The target is a ParB/Sulfiredoxin domain-containing protein from Chryseobacterium: MKKTSSIFKKNPEKHDYPAAKDYLELIYDEQKTAGIIKKLTEATTIYKKCKDVFRASELPLLPRENKYVQEDLQKIKKEIKISPILLVRGNNKLIIADGYHRMCASYHLNEDLELPCRLV

The starting binder is a 121-residue nanobody: QVQLQESGGGLVQAGGSLRLSCTYSGQGFSERIMGWFRQAPGKERETVATIHVSINYKQYADAVKGRFTISRDNAKDTVYLEMNSLKPEDTAVYYCASLRWVSSSSSHLNWGQGTQVTVSS

The site is largely helical. Target Y23 and L26 meet binder I33 and its neighbours, target L59 and P60 meet CDR2, target Y68 touches CDR1 and CDR3, and target Y100 and H101 lie against CDR3. Numbering is sequential along each chain and follows no antibody scheme.

All structures and binding changes here are computed, and none is confirmed by measurement. Each step edits the template, the best binder so far, which stays in place unless a variant beats it.

## Step 1: H52N+S104A+L109R

Binder H52 packs against and hydrogen-bonds to target Y23, S104 bonds to target D16, R102 and D98, and L109 grazes target L26. Predicted affinity drops sharply. The variant cannot be placed reliably, so lost hydrogen bonds are only a possible cause.

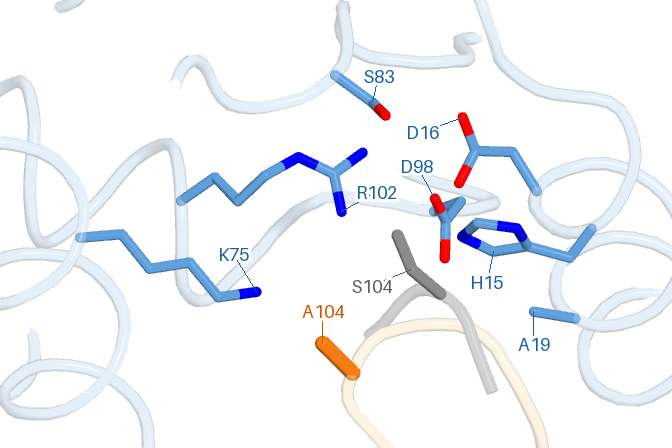
S104A is laid onto the earlier pose near target D16, D98 and R102, with the old side chain gray, the new one orange and target residues blue. The close-ups each come from a single predicted structure, whose polar contacts are dashed; the text goes by what most predictions agree on, which may be fewer bonds.

## Step 2: N56G+W101Y+S103T

Binder W101 rests against target Y23, Y100 and H101, S103 skims target residues 98–102, and N56 has no lasting partner. The predicted affinity trails the template's by far. No dependable pose emerges, and no single edit can be blamed.

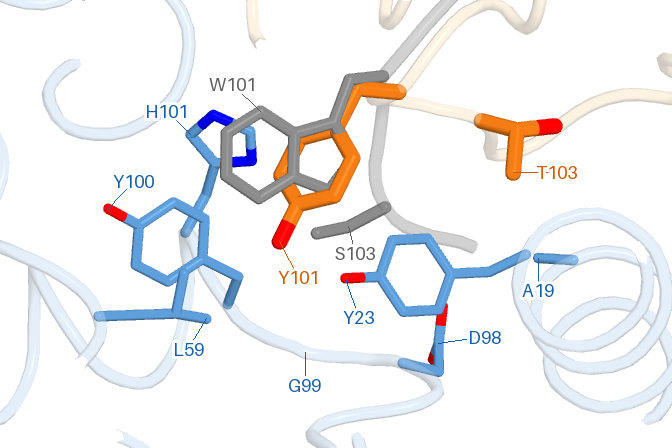
W101Y+S103T is shown with target Y23, Y100 and H101.

## Step 3: E31D+H52W+V102P

Binder E31 and V102 both touch target Y68, while H52 bonds to target Y23. Binding is predicted to improve, and this variant becomes the template.

The pose shifts. D31 retains a hydrogen bond to target Y68, W52 covers target L59 and Y100, and P102 meets target Y68 and H101. The larger ring may bury more nonpolar surface and proline may stiffen CDR3, together outweighing binder S104's lost bonds to target D16 and R102.

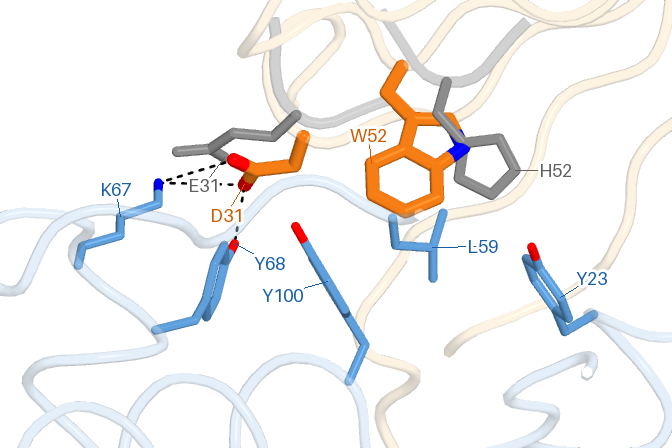
E31D+H52W is shown with target Y23, L59, Y68 and Y100.

## Step 4: I55M+Q59W+P102N

Binder I55 leans on target L62, Q59 brushes target K93, and P102 sits against target Y68 and H101. The interface is predicted to become much weaker. With no trustworthy pose, crowding at CDR2 and a looser CDR3 remain guesses.

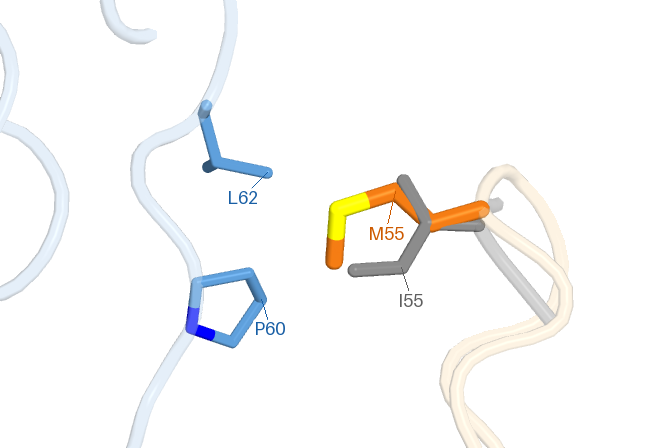
I55M is shown with target P60 and L62.

## Step 5: R100Y+W101Y+P102V

Binder R100 grazes target Y68, while W101 and P102 together cover target Y23, Y68, Y100 and H101. The variant is expected to be a weaker binder than the template.

Binder Y100 gains a hydrogen bond to target Y68, but Y101 turns toward target A19 and D98, and V102 loses target H101. Leaving the aromatic cluster may cost more than the new bonds return.

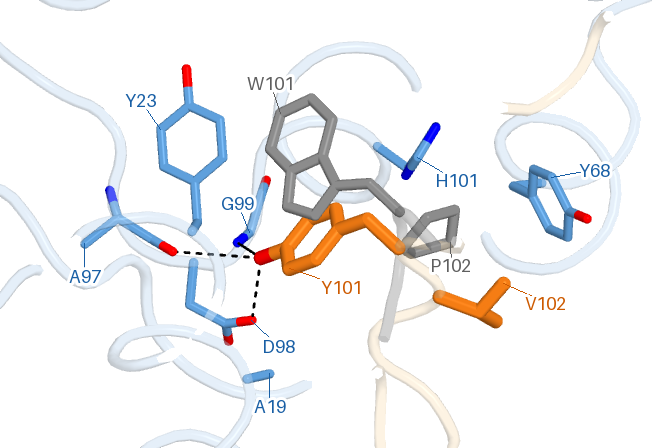
W101Y+P102V is shown with target A19, Y68, D98 and H101.

## Step 6: Y57T+L99Y

Binder Y57 lies on target L59 and P60 and bonds to the target E58 backbone. L99 contacts target D22, Y23 and L26. Predicted affinity goes down.

Y99 keeps the same partners, but T57 has no steady contact, perhaps because it is too short. Binder P102 also leaves target Y68 and H101, suggesting a wider disturbance.

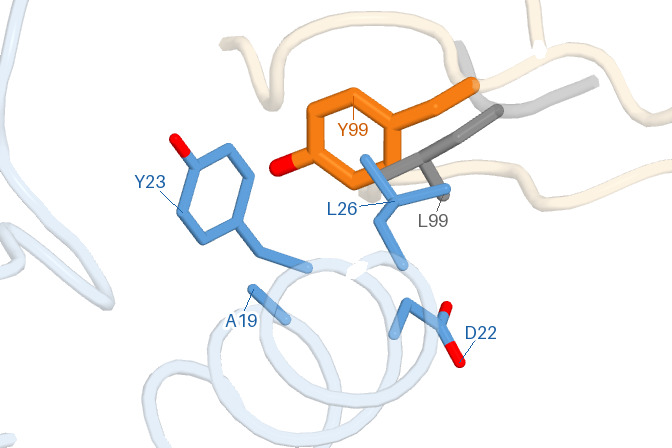
L99Y is shown with target D22, Y23 and L26.

## Step 7: S54D+R100H

Binder S54 has no lasting contact, and R100 only brushes target Y68. The predicted affinity exceeds the template's, so both edits are carried forward.

D54 just reaches target N66, H100 still only brushes target Y68, and binder Y57 loses its backbone bond to target E58. These contacts do not explain the gain.

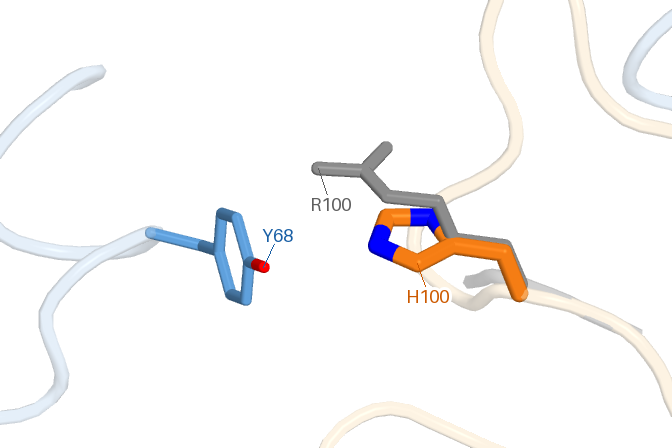
R100H is shown with target Y68.

## Step 8: L99R+S107D

Binder L99 nestles among target D22, Y23 and L26, and S107 skims target D22. Modelled binding deteriorates badly. There is no reliable pose, but arginine may suit the largely nonpolar patch poorly, and aspartate may repel target D22.

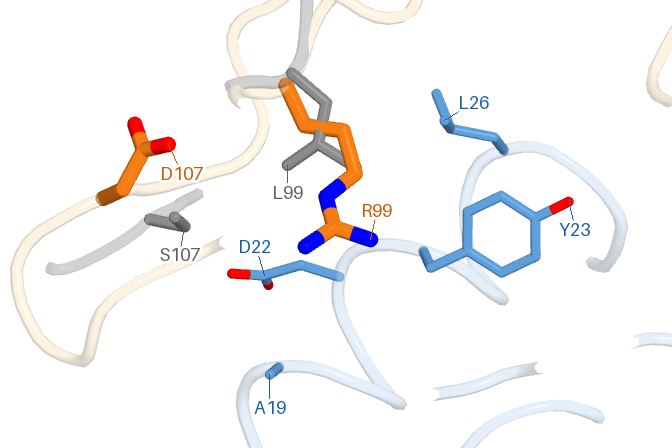
L99R+S107D is shown with target D22, Y23 and L26.

## Step 9: V53A+P102V

Binder V53 has no steady partner, whereas P102 touches target Y68 and H101. The interface is expected to become weaker.

A53 remains out of contact, and both V102 and binder W101 lose target H101. Proline may therefore help position its neighbour, although V53A could also contribute.

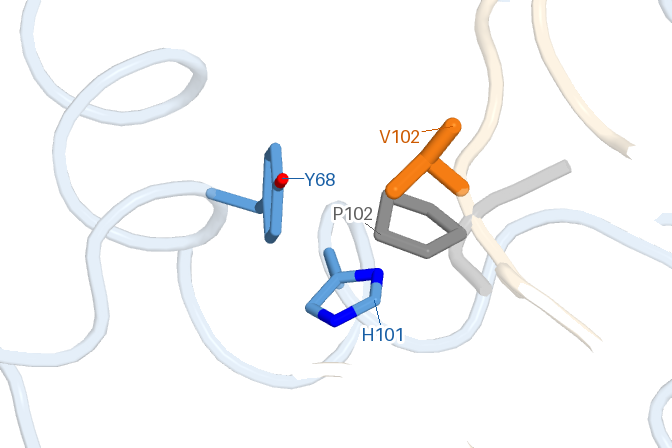
P102V is shown with target Y68 and H101.

## Step 10: D54I+S103A

Binder D54 grazes target N66, and S103 rests on target A19. This variant is predicted to be a weaker binder than the template. Both edits remove polar groups, but the contacts are unchanged and offer no explanation.

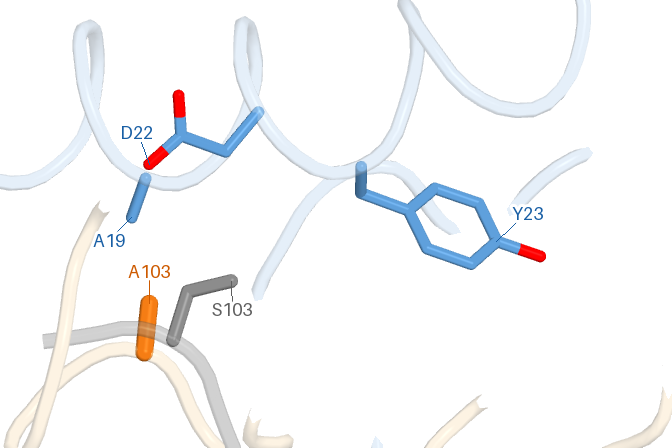
S103A is shown with target A19, D22 and Y23.

## Step 11: D54L+Q59D+P102V

Binder D54 brushes target N66, Q59 now hydrogen-bonds to target K93, and P102 meets target Y68 and H101. Predicted affinity falls steeply.

D59 forms a salt bridge with target K93, but L54 makes only glancing contacts and V102 loses target H101. Binder I55, Y57 and W101 lose target L62, P60 and Y23, respectively. The new charge pair apparently cannot repay the lost packing.

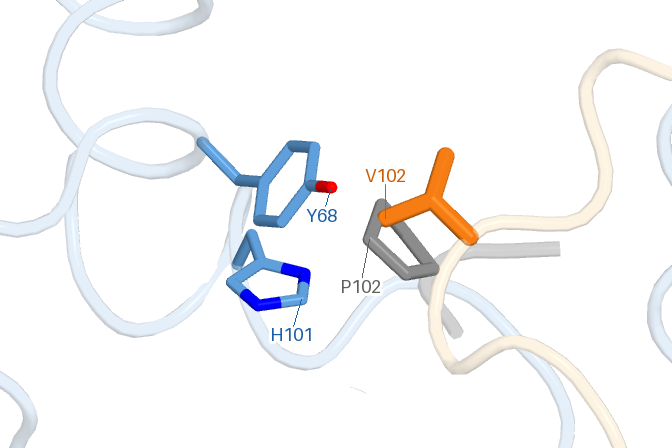
P102V is shown with target Y68 and H101.

## Step 12: S103Y+S107H

Binder S103 sits against target A19, and S107 lightly touches target D22. The computed affinity trails the template's. Y103 only grazes target A19, and H107 gains nothing, suggesting that a large ring fits poorly at 103.

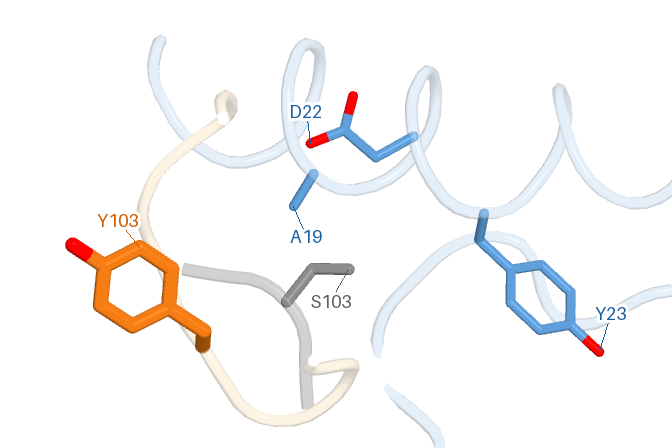
S103Y is shown with target A19, D22 and Y23.

## Step 13: D31E+W52R+S103T

Binder D31 forms a salt bridge with target K67 and bonds to target Y68. W52 covers target L59 and Y100, and S103 touches target A19. Binding is expected to deteriorate.

T103 adds a hydrogen bond to the target A19 backbone, but E31 and R52 keep only faint contacts. Arginine is likely a poor substitute for tryptophan's broad, flat face.

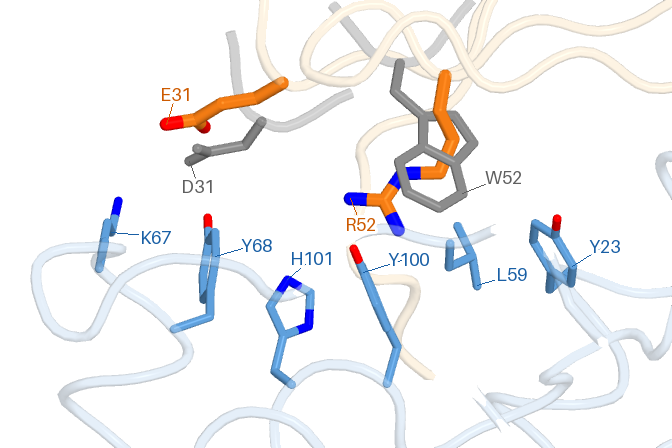
D31E+W52R is shown with target L59, K67, Y68 and Y100.

## Step 14: S103N+L109I

Binder S103 contacts target A19, and L109 spans target E25 and L26. The modelled interface becomes weaker. N103 scarcely reaches target A19, and I109 loses target L26, so side-chain shape may matter even between isomers.

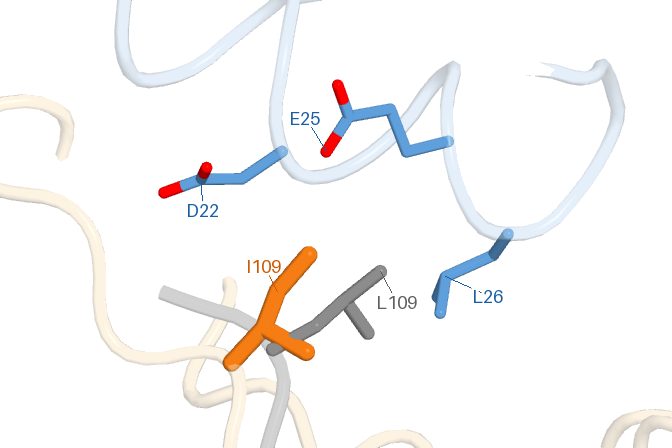
L109I is shown with target D22, E25 and L26.

## Step 15: L99H+S107E+L109S

Binder L99 and L109 both press on the target helix around L26, and S107 skims target D22. The variant is predicted to be a much weaker binder than the template.

H99 keeps its partners, but S109 makes little contact and binder I33 loses target L26. Polar replacements may leave that leucine poorly covered, while E107 puts a negative charge near target D22.

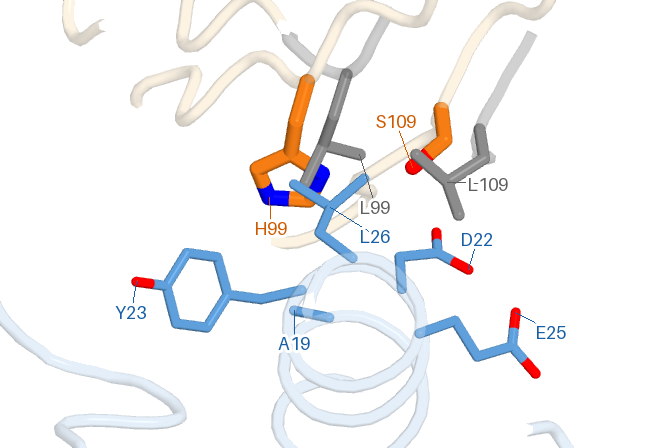
L99H+L109S is shown with target D22, Y23, E25 and L26.

## Step 16: D31Y+W101Y

Binder D31 engages target K67 and Y68, and W101 lies against target Y23, Y100 and H101. Predicted affinity goes up, and both edits are kept.

Y31 gives up the salt bridge and hydrogen bond but rests on target Y68, as binder H100 now does. Y101 retains all of tryptophan's partners, unlike in step 5. Aromatic packing around target Y68 may explain the gain. W101Y also appears in two losing variants, so its effect may depend on its neighbours.

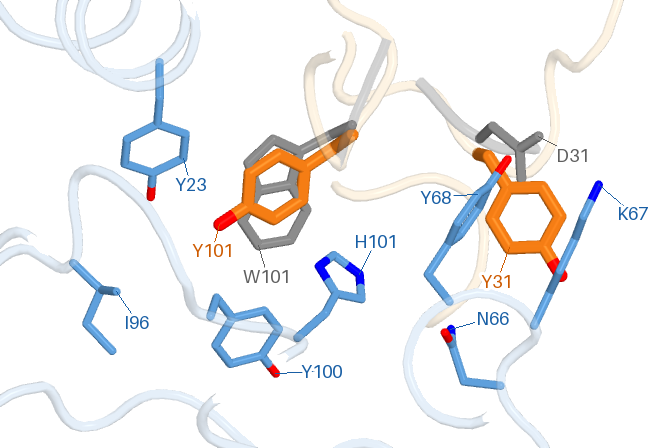
D31Y+W101Y is shown with target Y23, K67, Y68, Y100 and H101.

## What the predictions favor

The best design comes from step 16 and is predicted to bind far better than the start. It carries E31Y+H52W+S54D+R100H+W101Y+V102P: QVQLQESGGGLVQAGGSLRLSCTYSGQGFSYRIMGWFRQAPGKERETVATIWVDINYKQYADAVKGRFTISRDNAKDTVYLEMNSLKPEDTAVYYCASLHYPSSSSSHLNWGQGTQVTVSS

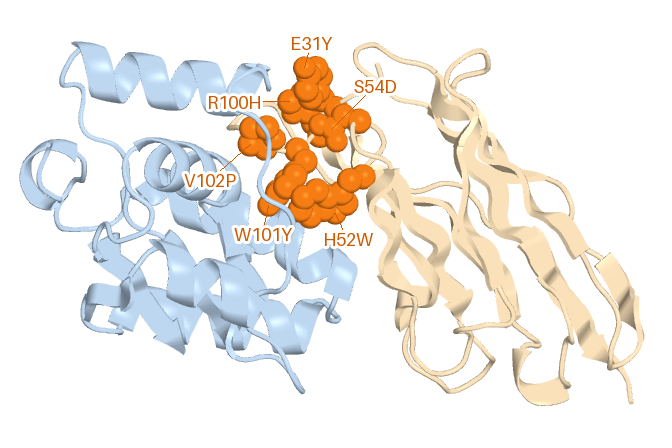
The final complex shows the target in pale blue, the binder in pale orange and the changed side chains as orange spheres.

Edits always come in groups here, so preferences at single positions are inferences. The predictions favor rings against the target's aromatic residues: binder Y31 and H100 on target Y68, W52 and Y101 on target Y23 and Y100, and P102 on target Y68 and H101. They also favor nonpolar cover for the helix bearing target L26, from binder I33, F37, L99 and L109, and for the loop around target P60, from binder I55 and Y57. Polar residues suit the edges, where binder D54 and Q59 bond to target N66 and K93, and a small serine at 103 fits against target A19.

The predictions disfavor variants that replace binder P102, enlarge S103, shorten Y57, make 54 hydrophobic, put charged or polar residues at 52, 99 or 109, or place an acid at 107 beside target D22. Above all, they favor keeping the packing intact over trading it for an extra hydrogen bond or salt bridge.